# An antibody Fv against a Pasteurellaceae toxin

The starting design is an antibody Fv that sits mainly against the helices of a Pasteurellaceae toxin, or possibly one domain of it.

Target: MYKLSAQALRDQEKLFRYSISQFGVQQTESYFADLKHILNLLADFPTMGTSAEYIRGGLRMHTHQSHTIYYRIKADHIFIVRILHNQMNHKRYI

Starting design: VH: QITLKESGPTLVKPTQTLTLTCTFSGFSMSDDAEVVSWIRQPPGKALEWLASIYHDDLKYNNPSLKSRLTVTKDTSKNQVVLTMTNMDPVDTATYYCARVEPGFLSGKRFAVWGQGTLVTVSS VL: DIQMTQSPSSLSTSVGDRVTITCRASQGIYSNLAWYQQKPGKAPKLLIYAASTLQSGVASRFSGSGSGTDFTFTISSLQPEDVATYFCQQAVISPNTFGQGTKLEIK

Numbering runs sequentially along each chain. Heavy-chain CDR-H1 reaches target Lys74, His77 and Phe79, while CDR-H2 lies along the helix carrying target Ala6 and Arg10. CDR-H3 and the light-chain loops gather around target Glu13, Phe16 and Phe32.

All structures and outcomes here are computed predictions, with no binding measured. Each round alters the parent sequence, meaning the best design so far.

## The light-chain loops and CDR-H1

Q: Which direction does predicted binding move with light-chain I93N?

A: Downward. In CDR-L3, Ile93 rests against target Glu13, Phe16 and Arg17. The variant cannot be placed reliably, but a polar amide probably suits the target's aromatic ring less well.

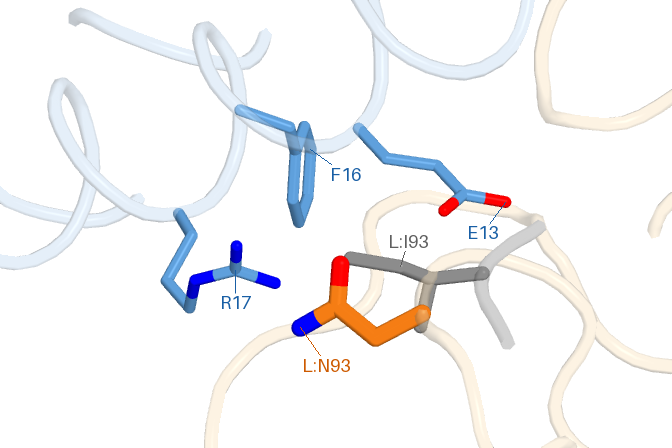
Light-chain I93N beside target Glu13, Phe16 and Arg17, with the old side chain gray, the new orange and the target's residues blue. These views use one predicted model apiece and draw its polar contacts as dashes; some don't hold up in repeat predictions, and the text doesn't count them.

Q: Could heavy-chain D32Q + light-chain G28L give a tighter modelled hold?

A: No, a far looser one, with no dependable pose. Heavy-chain Asp32 forms a salt bridge to target Lys74, which glutamine cannot reproduce. Light-chain Gly28 grazes target Phe16 and Val25, where leucine might crowd. Either change could be responsible.

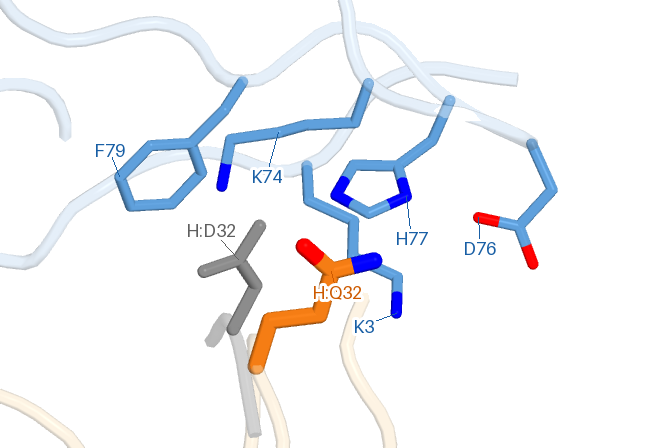
Heavy-chain D32Q, overlaid on the parent's pose, near target Lys74, His77 and Phe79.

Q: Is the light-chain Y30I variant predicted to hold on as well as before?

A: Yes, and even better, so it becomes the parent sequence. In CDR-L1, Tyr30 contacts target Phe16, Thr28, Glu29 and Phe32 and hydrogen-bonds to the helix backbone. Isoleucine keeps only the packing against Phe16 and Glu29, while heavy-chain Phe104 gains target Leu39. A compact hydrophobic residue may let the Fv settle better.

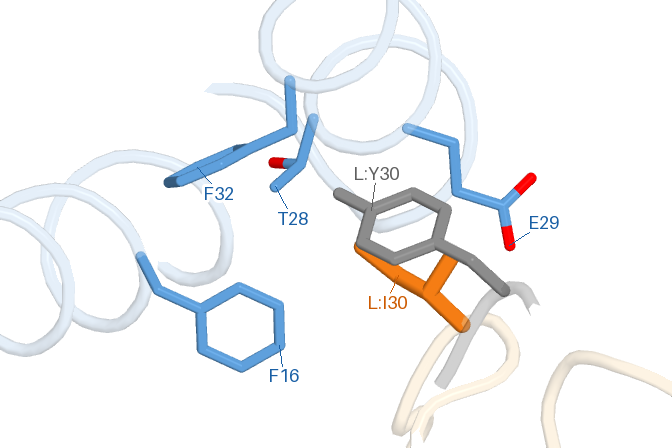
Light-chain Y30I with target Phe16, Thr28, Glu29 and Phe32.

Q: If you try light-chain S94F, what predicted outcome would you anticipate?

A: Essentially no change, and serine stays. This CDR-L3 position trades a backbone hydrogen bond to target Arg17 for one to Glu13, and the ring meets target Arg10. The gains and losses seem to cancel.

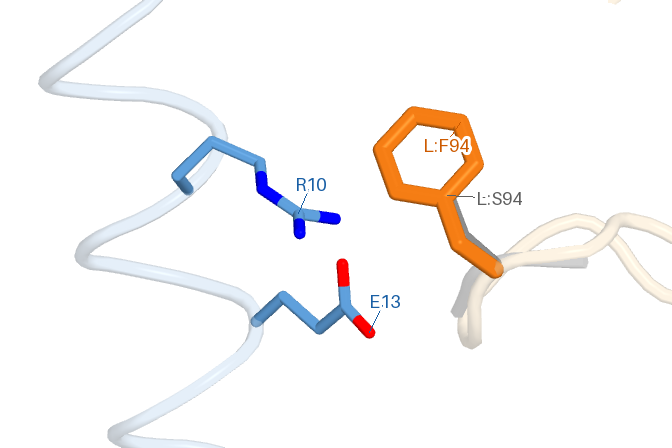
Light-chain S94F with target Arg10 and Glu13.

Q: In what direction, if any, would light-chain I93L move computed binding?

A: It stays put, and isoleucine remains. Leucine covers the same target residues, Glu13, Phe16 and Arg17. Alongside the asparagine result, this suggests that hydrophobic bulk matters more here than branching.

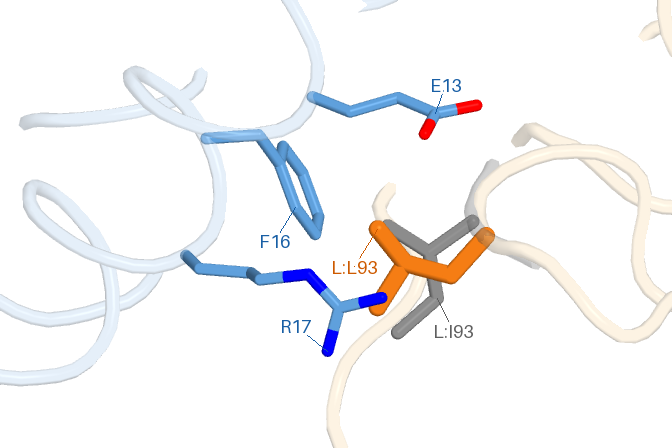
Light-chain I93L with target Glu13, Phe16 and Arg17.

## CDR-H2 and the CDR3 loops

Q: Will the modelled target be bound less tightly after heavy-chain L58E + light-chain N96Y?

A: No, more tightly, and both changes carry forward. Heavy-chain Leu58 lies against target Ala6 and Gln7, whereas Glu58 meets the oppositely charged Arg10. Light-chain Asn96 has no consistent partner, but the longer tyrosine hydrogen-bonds to target Glu13. Heavy-chain Asp32 also shifts from target Lys74 and His77 to Ser5 and the Ala6 backbone. Neither change can be credited alone.

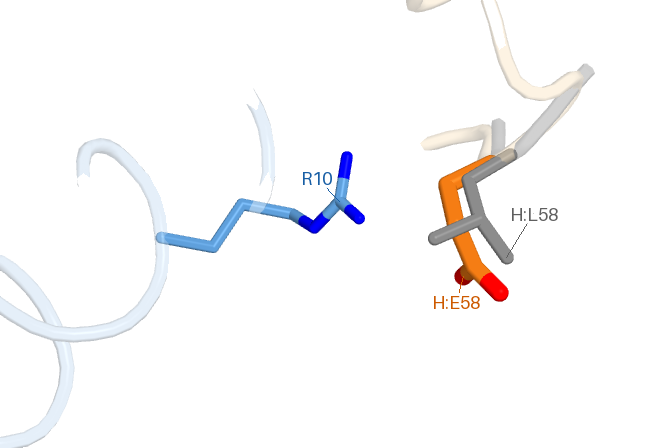
Heavy-chain L58E near target Arg10, with the old binder overlaid on the new pose.

Q: Which way does predicted binding go with heavy-chain G103S + F104W?

A: Downward. In CDR-H3, the Gly103 backbone hydrogen-bonds to target Gln12, and Phe104 nestles among target Tyr2, Leu4, Gln12, Phe32, Leu35, Lys36 and Leu39. Tryptophan loses target Leu4 but gains Ile83 and a hydrogen bond to the Phe32 backbone. Heavy-chain positions 103 and 105 both lose their backbone bonds to Gln12, which may outweigh those gains.

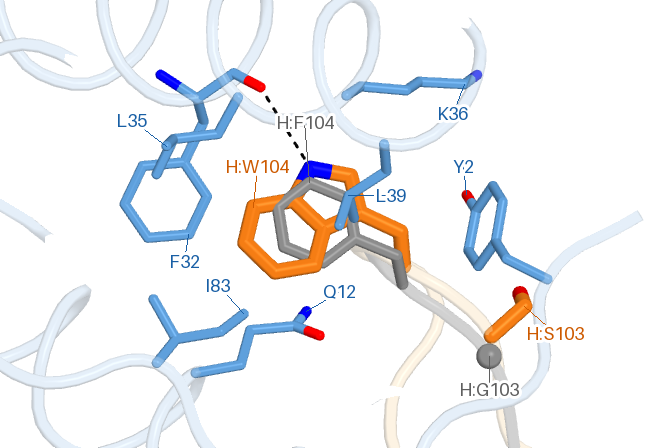
Heavy-chain G103S + F104W with target Tyr2, Gln12, Phe32, Leu39 and Ile83.

Q: Could heavy-chain H55D + light-chain V92I tighten the predicted hold?

A: No, it loosens. Heavy-chain residue 55 still only brushes target Ala6, and light-chain residue 92 still meets target Phe16, so the local contacts explain little. Elsewhere, heavy-chain Asp32 loses its contacts with target Ser5 and Ala6.

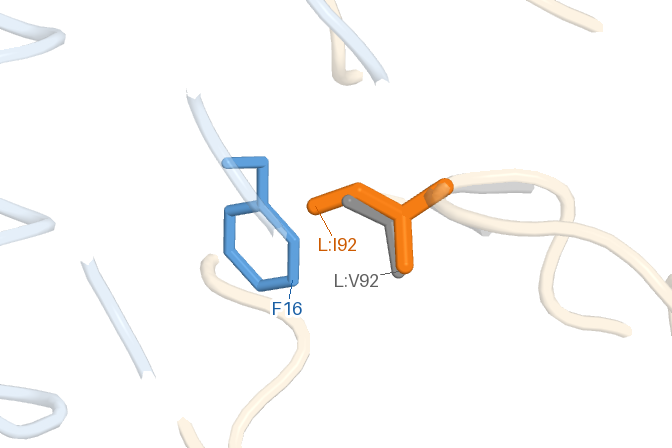
Light-chain V92I beside target Phe16.

## The tip of CDR-H3

Q: With heavy-chain G103S alone, is the Fv expected to hold on just as well?

A: No, it holds on less well. Serine loses the backbone bond to target Gln12 and merely skims target Leu4, Leu9 and Gln12. Glycine may permit a loop shape that a side chain disturbs. This change could account for the earlier decline with tryptophan, whose own effect remains unknown.

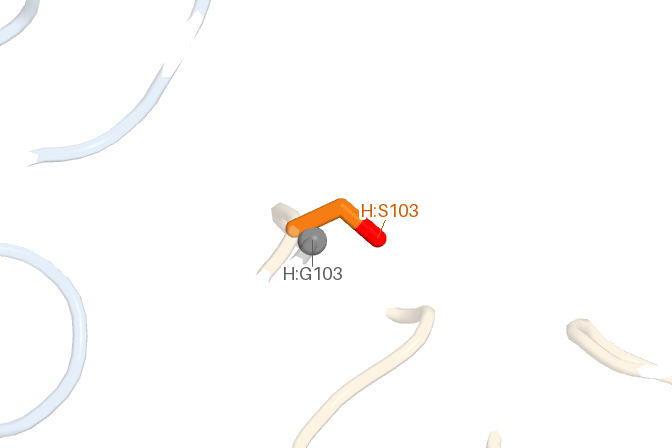
Heavy-chain G103S, with no target residue near enough to draw.

Q: What would you expect heavy-chain F104V to do to computed binding?

A: A large decline. Of the largely hydrophobic pocket around the phenyl ring, valine reaches only target Tyr2, and heavy-chain Pro102 loses target Leu9. Valine appears too short to fill the space.

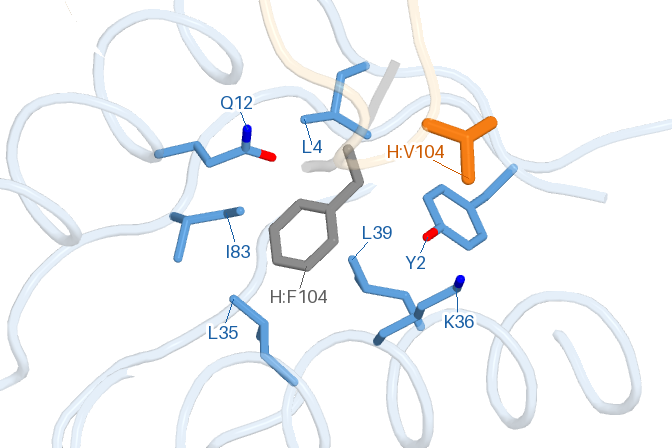
Heavy-chain F104V with target Tyr2, Leu4, Leu35 and Leu39.

Q: Where, if anywhere, would heavy-chain F104I move predicted binding?

A: Far downward. Isoleucine makes only glancing contact with target Tyr2, Leu4 and Gln12, and heavy-chain Gly103 loses its bond to Gln12. A new salt bridge from heavy-chain Glu58 to target Arg10 does not compensate. The pocket seems to need the ring's reach and shape as well as its hydrophobicity.

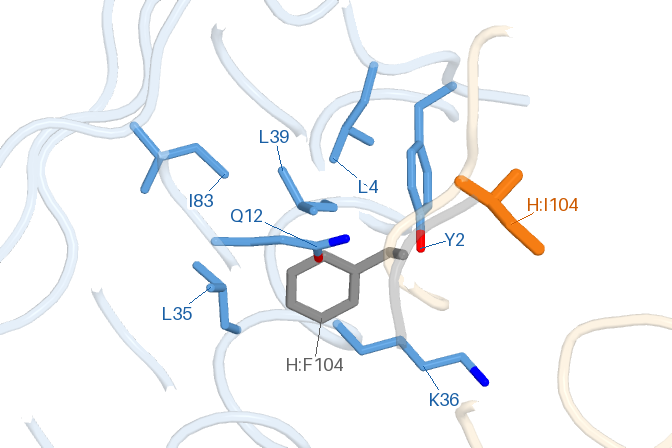
Heavy-chain F104I with target Tyr2, Leu4, Gln12 and Leu39.

Q: Will predicted binding be less tight after heavy-chain E58R + F104Y?

A: Yes, far less tight. Arginine puts a positive charge where glutamate meets target Arg10, and tyrosine would bring a hydroxyl into the mostly nonpolar pocket. Both are plausible costs, but no trustworthy pose emerges and neither change is tried alone.

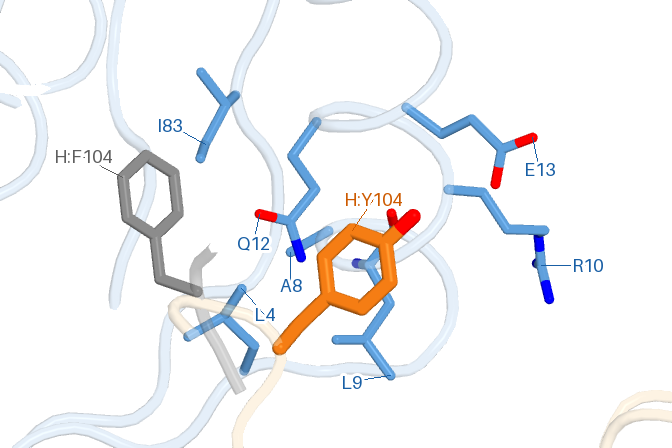
Heavy-chain F104Y, overlaid on the parent's pose, near target Leu4, Leu9, Gln12 and Ile83.

Q: Which direction does modelled binding take with heavy-chain L105H?

A: Steeply downward. Like leucine, histidine lies against target Phe32 and bonds through its backbone to target Gln12, so these contacts do not explain the drop. A polar ring may suit Phe32 poorly, and heavy-chain Asp32 also rearranges at target Ser5 and Ala6.

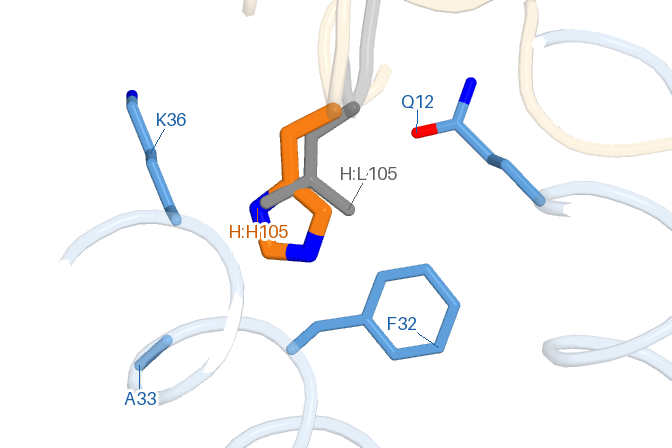
Heavy-chain L105H with target Gln12, Phe32, Ala33 and Lys36.

## The heavy chain along the target's first helix

Q: Could heavy-chain Y54H + G103L give a tighter computed hold?

A: No, a looser one. In CDR-H2, Tyr54 spans target Ala6 and Arg10, while histidine keeps only Ala6. Leu103 lacks glycine's bond to target Gln12. Heavy-chain Asp56 loses its salt bridge to target Arg10, and heavy-chain Asp32 returns to target Lys74. Both changes may contribute.

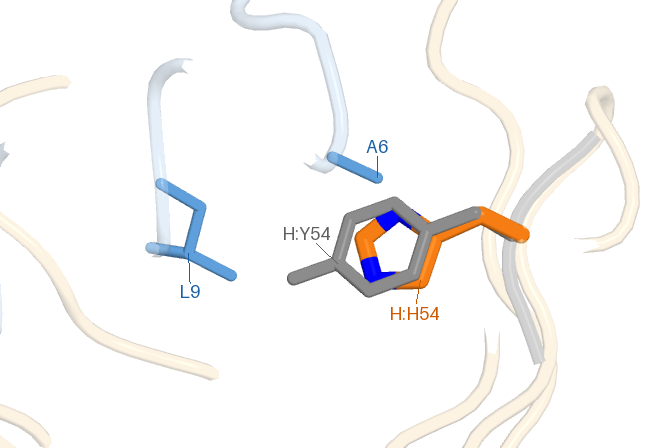
Heavy-chain Y54H near target Ala6 and Leu9, with the old binder overlaid on the new pose.

Q: Is the heavy-chain D56V variant predicted to hold on as well as its parent?

A: No, far less well. Valine gives up the CDR-H2 salt bridge to target Arg10 and scarcely reaches target Gln7. Heavy-chain Asp32 and Gly103 lose hydrogen bonds too, suggesting that the charge pair steadies the wider interface.

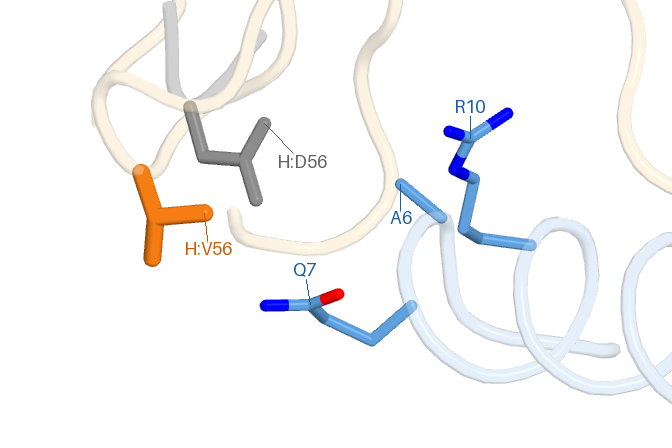
Heavy-chain D56V with target Ala6, Gln7 and Arg10.

Q: If you try heavy-chain P102A, what would you anticipate for modelled binding?

A: An improvement, and alanine joins the parent sequence. Both residues rest against target Leu9, but heavy-chain Phe104 now also reaches target Ile83. That contact appears in some poorer variants too, so it is not a sufficient explanation. Removing proline's backbone constraint may let CDR-H3 sit more comfortably.

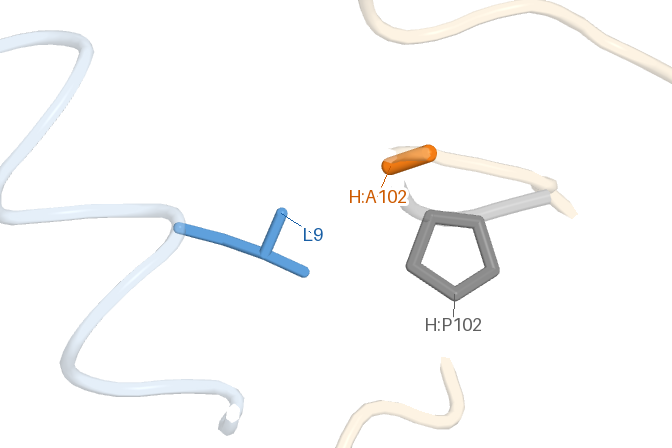
Heavy-chain P102A beside target Leu9.

Q: In what direction, if any, would heavy-chain H55Y shift predicted binding?

A: Downward, so histidine stays. Tyrosine presses against target Ala6, which histidine only grazes. The added contact brings no net benefit, and the contacts leave the decline unexplained.

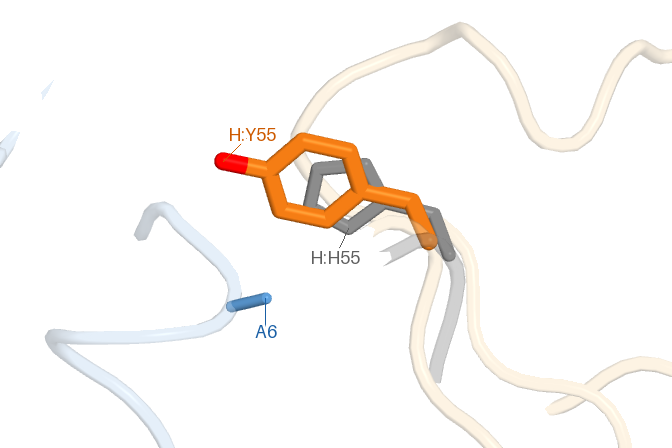
Heavy-chain H55Y beside target Ala6.

## The whole interface

The best design carries heavy-chain L58E + P102A and light-chain Y30I + N96Y. It is predicted to bind far better than the start, with a confidently modelled interface.

Final design: VH: QITLKESGPTLVKPTQTLTLTCTFSGFSMSDDAEVVSWIRQPPGKALEWLASIYHDDEKYNNPSLKSRLTVTKDTSKNQVVLTMTNMDPVDTATYYCARVEAGFLSGKRFAVWGQGTLVTVSS VL: DIQMTQSPSSLSTSVGDRVTITCRASQGIISNLAWYQQKPGKAPKLLIYAASTLQSGVASRFSGSGSGTDFTFTISSLQPEDVATYFCQQAVISPYTFGQGTKLEIK

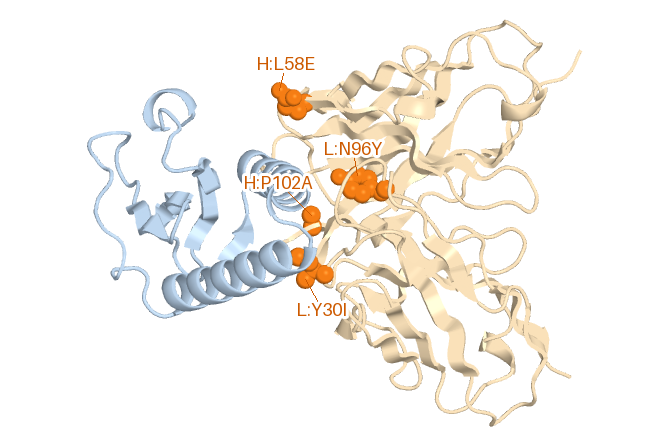
The final complex, with the target pale blue, the binder pale orange and side chains that differ from the start as orange spheres.

In CDR-H3, the predictions favor heavy-chain Phe104 in the target's hydrophobic pocket, flanked by Gly103 and Leu105 with their backbones bonded to target Gln12, and alanine over proline at 102. Around target Arg10 they favor acidic heavy-chain Asp56, accompanied by Tyr54 and Glu58.

On the light chain, they favor aliphatic residues at 30 and 93 against target Phe16. Light-chain Tyr96 bonds to target Glu13, though its benefit is seen only together with heavy-chain Glu58. Light-chain position 94 tolerates serine or phenylalanine.

The predictions argue against valine or isoleucine at heavy-chain 104, a side chain at 103, histidine at 105, tyrosine at 55 and losing the charge at 56, as well as polar asparagine at light-chain 93.